# Fitting a minibinder to a PepSY domain protein

The target, a PepSY domain-containing protein from unclassified Nitrososphaerota, offers a site where aromatic and aliphatic side chains lie among charged groups and exposed backbone. A binder must cover the greasy surface without stranding polar atoms away from both water and hydrogen-bond partners.

Target sequence: MVARGTIEATQAEEIAIKFLRQHYSVIKAEKSVLGDGERVWMIDVLASSFDNQKKIEVKVNARTGMIVEWH

Starting binder, 87 residues: SRRRILRRIREARGAPRRDRIAALRDIKAAVAAMNDDSMDAHPLLLNLDALIGFLEENSGPGGVSPDESAELVSELIEPSKNFLFAQ

Here is the predicted structure of the unmutated complex.
């Protein structure tokens, strides 16, 4: 049996941006790292609202695309 | 209610494999129909879509096992609590 593949970095970035766009108007993915034994995409996002900038890390399940953690 | 949604997610974890996707779709429809400002419905709907889509593509022969499918639903529980009870 062939193991299930992981989603691509660009897919994980799109998921993270879609999640954050509900709260921020300007969003840019800065870094995407496949971690936790290739199980979790760790997406660093620069997000802006009302001239404030914040870096947010979003963790996305690499198989399903579920958002599992963010801060 | 929000508590009922979380209960239904837990119940979908234990549901027979054949019924699991339909249960998740019903939960998605219920969340989408709720107009409750105290919860963060959008990321919950994104997660439900992601899991439903994955299971629809991966539950046939050669796909994920029933135990693996249940574990993926279990992974949905903690984020869902955070979105449902955004306090």
């Amino acid at each position: 049996m062939v193991a299930r593949g992981t989603i691509e970095a660009t897919q994980a970035e799109e998921i993270a941006i879609k999640f954050l766009r509900q709260h921020y108007s300007v969003i840019k993915a800065e870094k995407s790292v496949l971690g936790d034994g290739e199980r979790v995409w760790m997406i660093d996002v620069l997000a802006s609202s009302f001239d404030n900038q914040k870096k947010i890390e979003v963790k996305v399940n690499a198989r399903t695309g579920m958002i599992v953690e963010w801060h | 209610s929000r508590r009922r949604i979380l209960r239904r997610i837990r119940e979908a974890r234990g549901a027979p494999r054949r019924d699991r996707i339909a249960a998740l779709r019903d939960i998605k429809a219920a969340v989408a129909a709720m107009n409750d400002d105290s919860m963060d419905a959008h990321p919950l709907l994104l997660n439900l879509d992601a899991l439903i889509g994955f299971l629809e593509e991966n539950s046939g022969p050669g796909g994920v096992s029933p135990d693996e499918s249940a574990e993926l639903v279990s992974e949905l529980i903690e984020p869902s609590k955070n979105f449902l009870f955004a306090q």

All structures and binding effects here are computed, not measured. Each step mutates the template, meaning the best binder so far, and only an improvement is carried forward.

## Helix 3 and the target loop

Step 1. Binder Ala50, in helix 3, rests on target Met66. If you tried Ala50Ser, what outcome for binding would you anticipate?

Prediction: Essentially no change. Serine keeps that contact and adds target Gly65, apparently fitting because it is small.

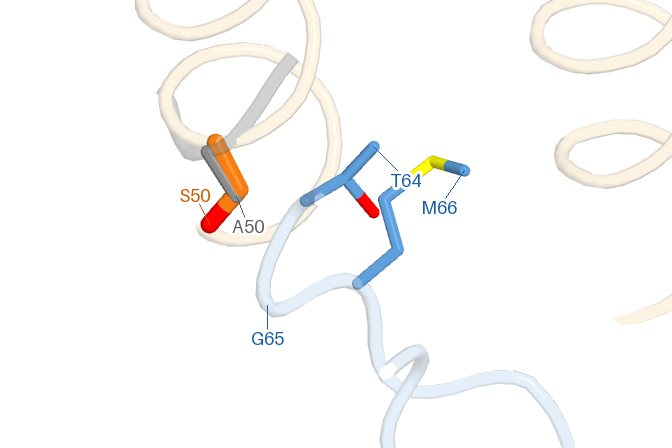
Ala50Ser near target Thr64, Gly65 and Met66, with the old side chain gray, the new one orange and target residues blue. Here and below, any dashes link polar atoms that lie close in one sampled model; a bond that most other predictions lack is treated as absent in the text.

Step 2. Further along helix 3, binder Phe54 lies against target Arg63 and Thr64. Does Phe54Tyr strengthen or weaken the complex?

Prediction: It does neither. The ring covers the same residues, and its hydroxyl seems to add nothing.

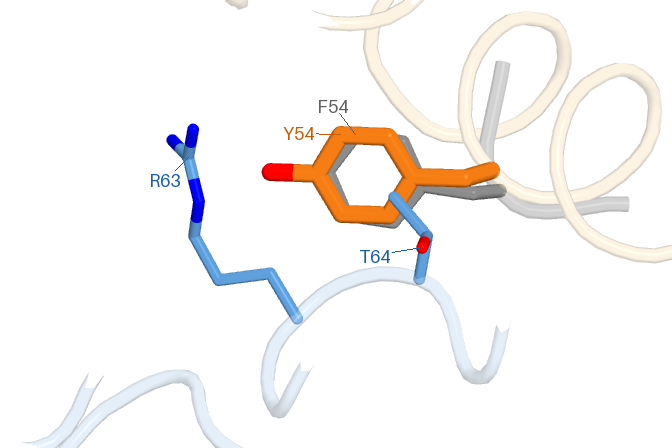
Phe54Tyr with target Arg63 and Thr64.

Step 3. Binder Asn47, in helix 3, touches target Met66 and Ile67 and hydrogen-bonds to the latter's backbone. Would Asn47Ala hurt binding?

Prediction: Yes, severely. Alanine retains only Met66, and contacts elsewhere with target Lys18 and Gln22 disappear. The lost hydrogen bond probably helps position the helix.

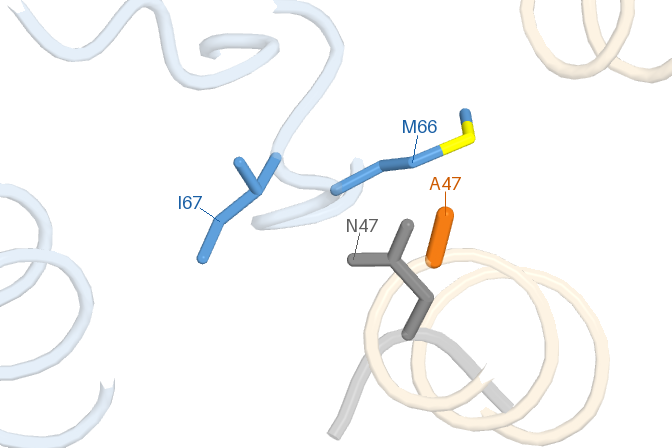
Asn47Ala with target Met66 and Ile67.

Step 4. The template still has Ala50 against target Met66. What would you expect from Ala50Asn?

Prediction: About the same binding. Asparagine trades that packing for contact with target Gly65 and a hydrogen bond to its backbone, perhaps an even exchange.

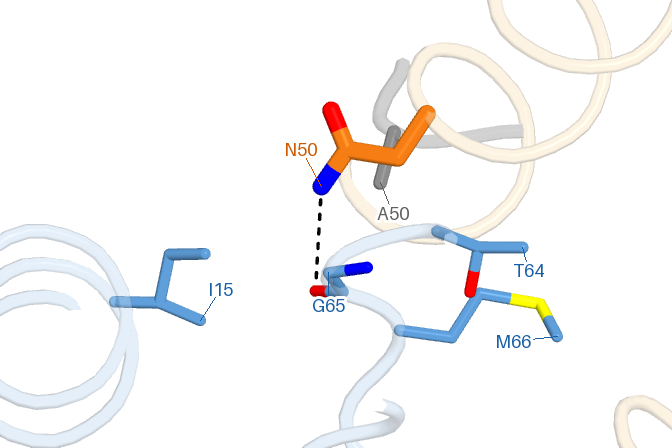
Ala50Asn with target Ile15, Thr64, Gly65 and Met66.

## The rim and the flanking helices

Step 5. Binder Asp40, early in helix 3, only grazes target His23. Does Asp40Ala strengthen or weaken the complex?

Prediction: It weakens it. Alanine has no lasting target contact. Binder Met39 gains target Phe19 and His23, but binder Ala50, Pro79 and Asn82 lose their packing. Aspartate may stabilize the start of the helix.

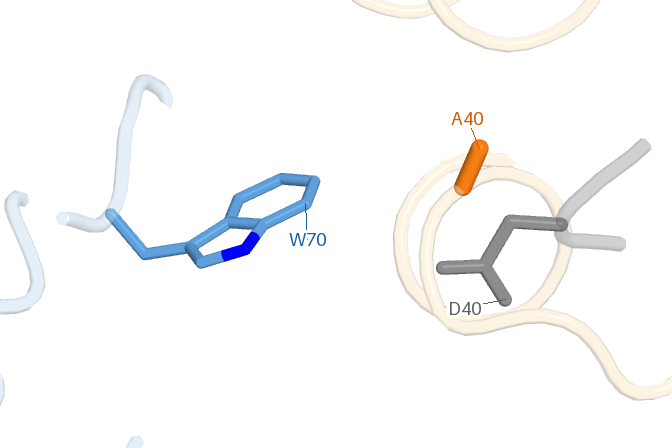
Asp40Ala with target Trp70, the old binder overlaid on the new pose.

Step 6. Binder Leu76, in helix 4, presses on target Met66. Would Leu76Phe hurt how the binder sticks?

Prediction: Yes, greatly. Phenylalanine still reaches Met66, but binder Leu51 loses it, and helix 5 loses some packing on target Phe19 and Trp70. The ring probably crowds its neighbors.

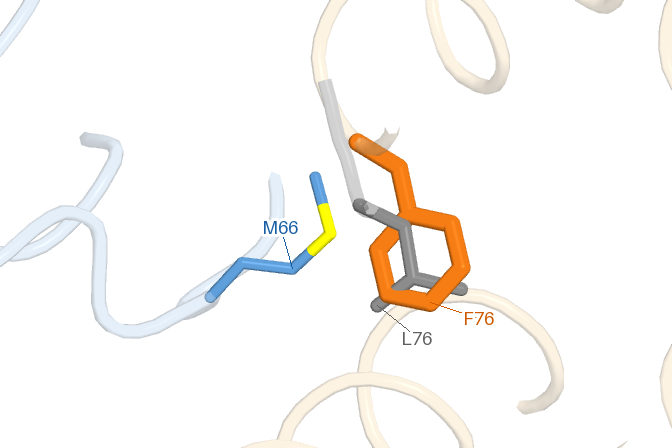
Leu76Phe with target Met66.

Step 7. Binder Phe83, in helix 5, nestles against target Phe19 and Trp70. If you tried Phe83Tyr, how would binding respond?

Prediction: With a decline. Tyrosine holds no stable contact, and binder Asn82 also leaves Trp70. A hydroxyl may be costly to bury among these rings.

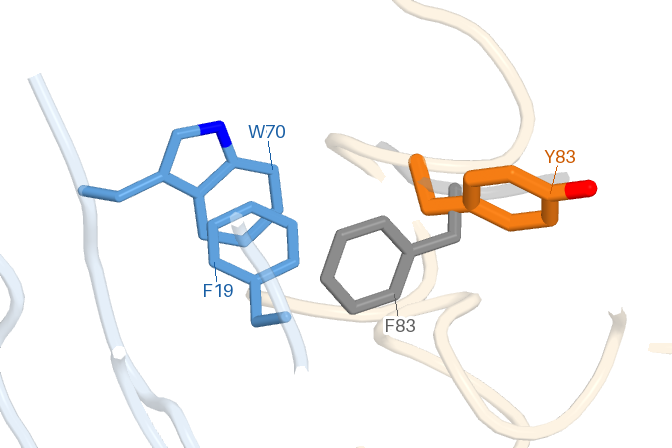
Phe83Tyr with target Phe19 and Trp70.

## The binder's loops and their surroundings

Step 8. Binder Gly62 sits in a loop, with no persistent target contact. Does Gly62Leu strengthen or weaken the complex?

Prediction: Neither. Leucine finds no partner either, which likely explains the indifference.

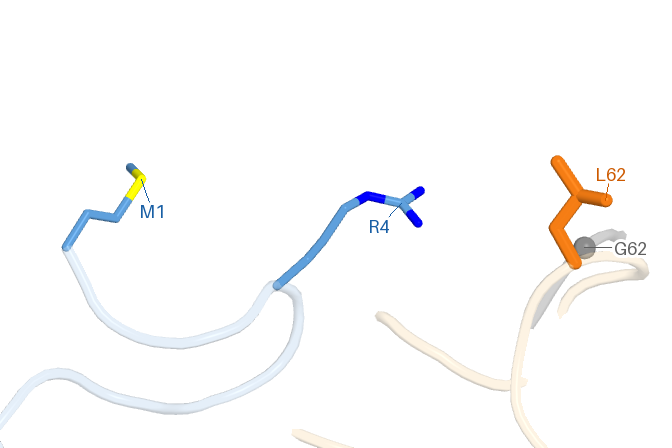
Gly62Leu with target Met1 and Arg4.

Step 9. Binder Asp40 still brushes target His23. Would Asp40Thr hurt binding?

Prediction: Yes. Threonine loses that touch and the binder shifts, breaking its Glu68 salt bridge to target Arg63 and some helix 5 packing. Since alanine also falls short, aspartate's charge or shape may help hold the pose.

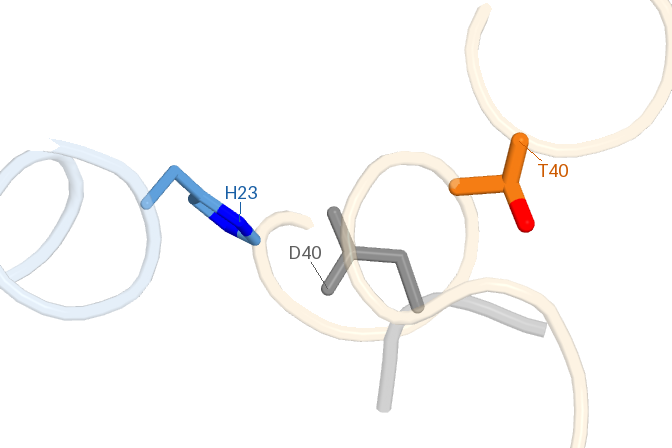
Asp40Thr with target His23.

Step 10. Binder Val64, in a loop, just reaches target Arg63. What outcome would you anticipate for Val64Gln?

Prediction: Weaker binding. Glutamine makes the same marginal contact, so the contacts do not explain the decline.

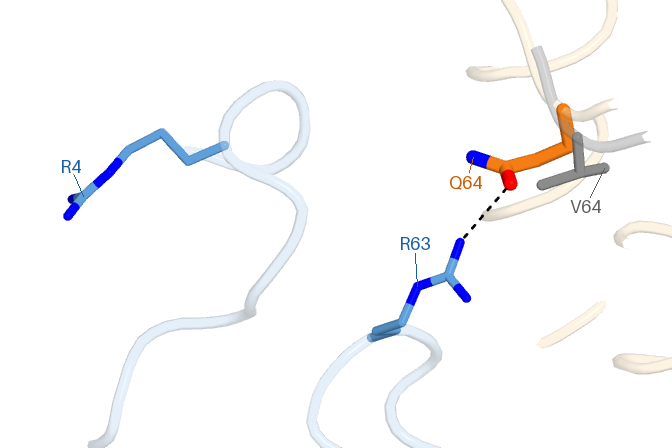
Val64Gln with target Arg4 and Arg63.

Step 11. Binder Asp37, in the loop before helix 3, has no regular target partner. Does Asp37Asn strengthen or weaken the complex?

Prediction: It strengthens it, and Asn37 joins the template. Asparagine only skims target His23, but the pose shifts: binder Met39 settles on target Phe19, His23 and Tyr24, while binder Ala50 and Phe54 lose their packing. Removing the charge may let this end approach the aromatic patch.

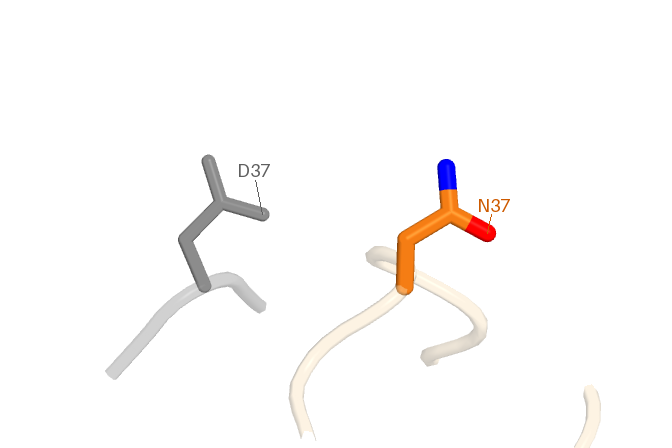
Asp37Asn, the old binder overlaid on the new pose, with no target residue near enough to draw.

## The aromatic patch and neighboring strand

Step 12. In this template, binder Phe83 lies along target Ile67, Val68 and Glu69. Would Phe83Tyr hurt binding here?

Prediction: Yes, severely. Tyrosine merely grazes target Ile67 and Trp70. The binder moves, regaining its Ala50 and Phe54 contacts but parting its Met39 from target Tyr24. In both poses, the hydroxyl seems ill suited to a largely nonpolar surface.

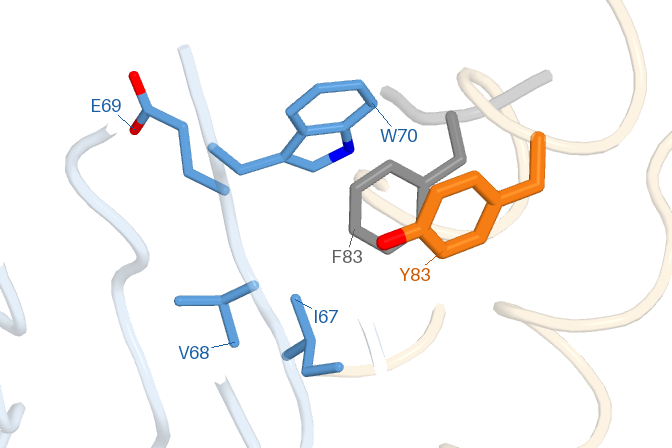
Phe83Tyr with target Ile67, Val68, Glu69 and Trp70.

Step 13. Binder Pro43, in helix 3, touches target Phe19 and Ile67. If you tried Pro43Met, what would you expect for binding?

Prediction: An improvement, and Met43 joins the template. Methionine keeps both partners and reaches target Trp70. In the shifted pose, binder Met39 gains target Leu20, although binder Leu76 leaves target Met66 and binder Phe83 leaves target Ile67. The longer, flexible side chain probably fills this hydrophobic patch better.

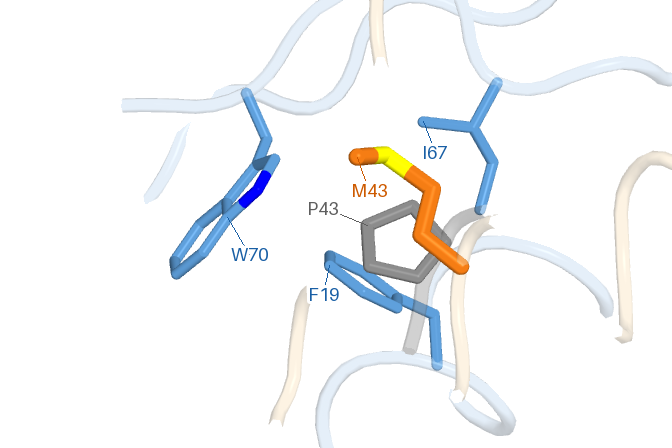
Pro43Met with target Phe19, Ile67 and Trp70.

## Around target Arg63 and Gln22

Step 14. Binder Glu68, in helix 4, forms a salt bridge with target Arg63. Does Glu68Ser strengthen or weaken the complex?

Prediction: It does neither. Serine loses the bridge and finds no substitute. Competition from water may leave that charge pair worth little.

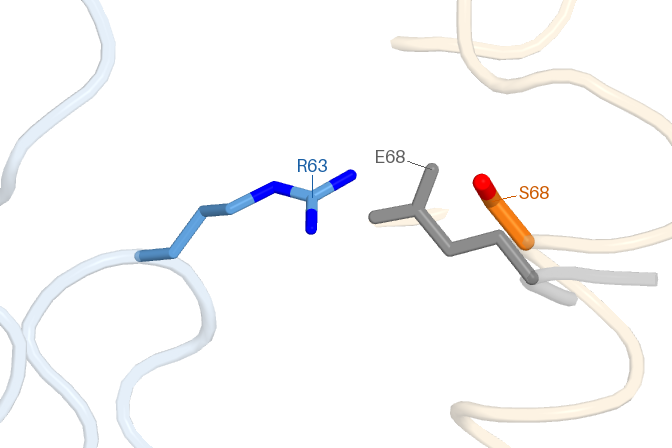
Glu68Ser with target Arg63.

Step 15. Binder His42, in helix 3, leans on target Gln22. Would His42Ser hurt binding?

Prediction: No, likely no real effect. Serine touches target Phe19 and hydrogen-bonds to target His23, perhaps offsetting packing lost by binder Met39, Leu51 and Leu72.

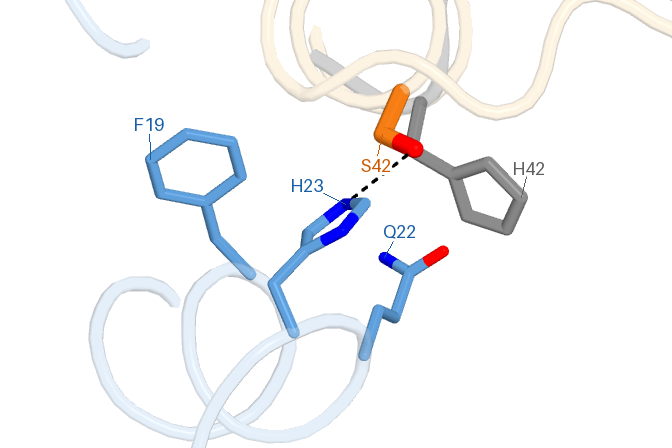
His42Ser with target Phe19, Gln22 and His23.

Step 16. Binder Phe54 again covers target Arg63 and Thr64. What outcome would you anticipate for Phe54Trp?

Prediction: Essentially unchanged binding. Tryptophan keeps both contacts and hydrogen-bonds to the Arg63 backbone, possibly just replacing a bond to water.

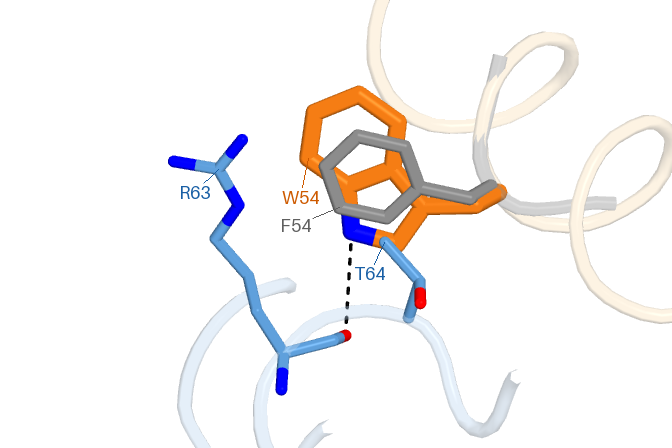
Phe54Trp with target Arg63 and Thr64.

Step 17. The template retains His42 against target Gln22. Does His42Lys strengthen or weaken the complex?

Prediction: Neither. Lysine rests on the same glutamine. Together with the serine result, this suggests a position that accepts varied polar side chains.

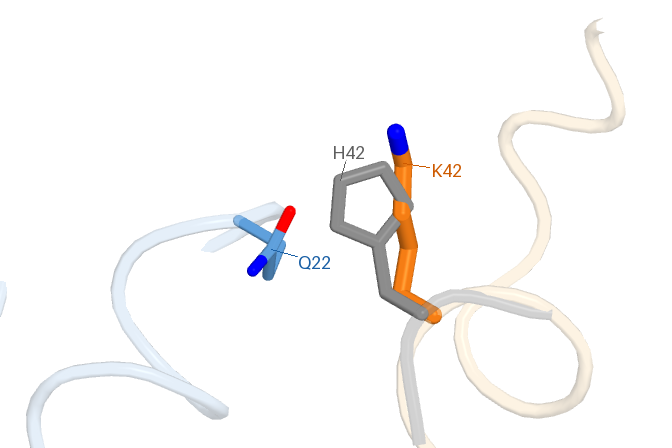
His42Lys with target Gln22.

## The whole interface

The best design carries Asp37Asn and Pro43Met and is predicted to bind far better than the starting binder, with a confidently modelled interface.

Final sequence: SRRRILRRIREARGAPRRDRIAALRDIKAAVAAMNDNSMDAHMLLLNLDALIGFLEENSGPGGVSPDESAELVSELIEPSKNFLFAQ

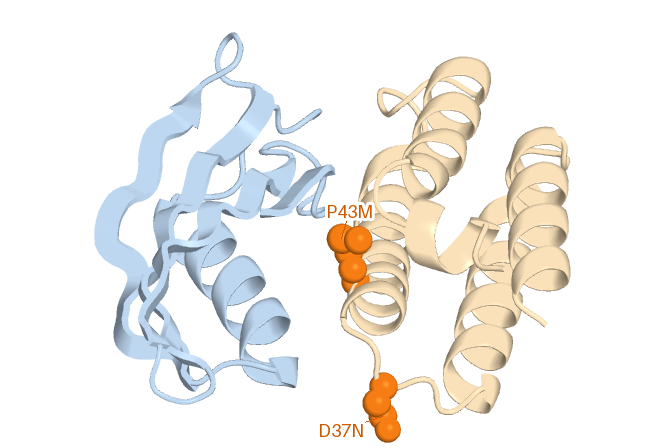
The final complex, with the target pale blue, the binder pale orange and side chains that differ from the start as orange spheres.

The predictions favor a binder whose helix 3 carries most of the interface. Flexible hydrophobic side chains, here Met39 and Met43, cover the patch around target Phe19 and Trp70, while the amide of binder Asn47 bonds to the backbone of target Ile67. At binder position 37, neutral asparagine is preferred to aspartate, and in the final model its backbone hydrogen-bonds to target Gln22.

Other binder positions appear more forgiving: 42 accepts different polar residues, 50 smallish ones and 54 alternative aromatic rings, while 68 can give up its salt bridge. The new hydrogen bonds at 42, 50 and 54 bring no predicted gain.

The predictions argue against removing the binder's amide at 47, enlarging Leu76 to phenylalanine or adding a hydroxyl to Phe83, although the latter two residues are not among the final model's main contacts. They also favor keeping binder Asp40 and Val64, whose replacements weaken predicted binding in the starting design even though these residues hardly meet the target.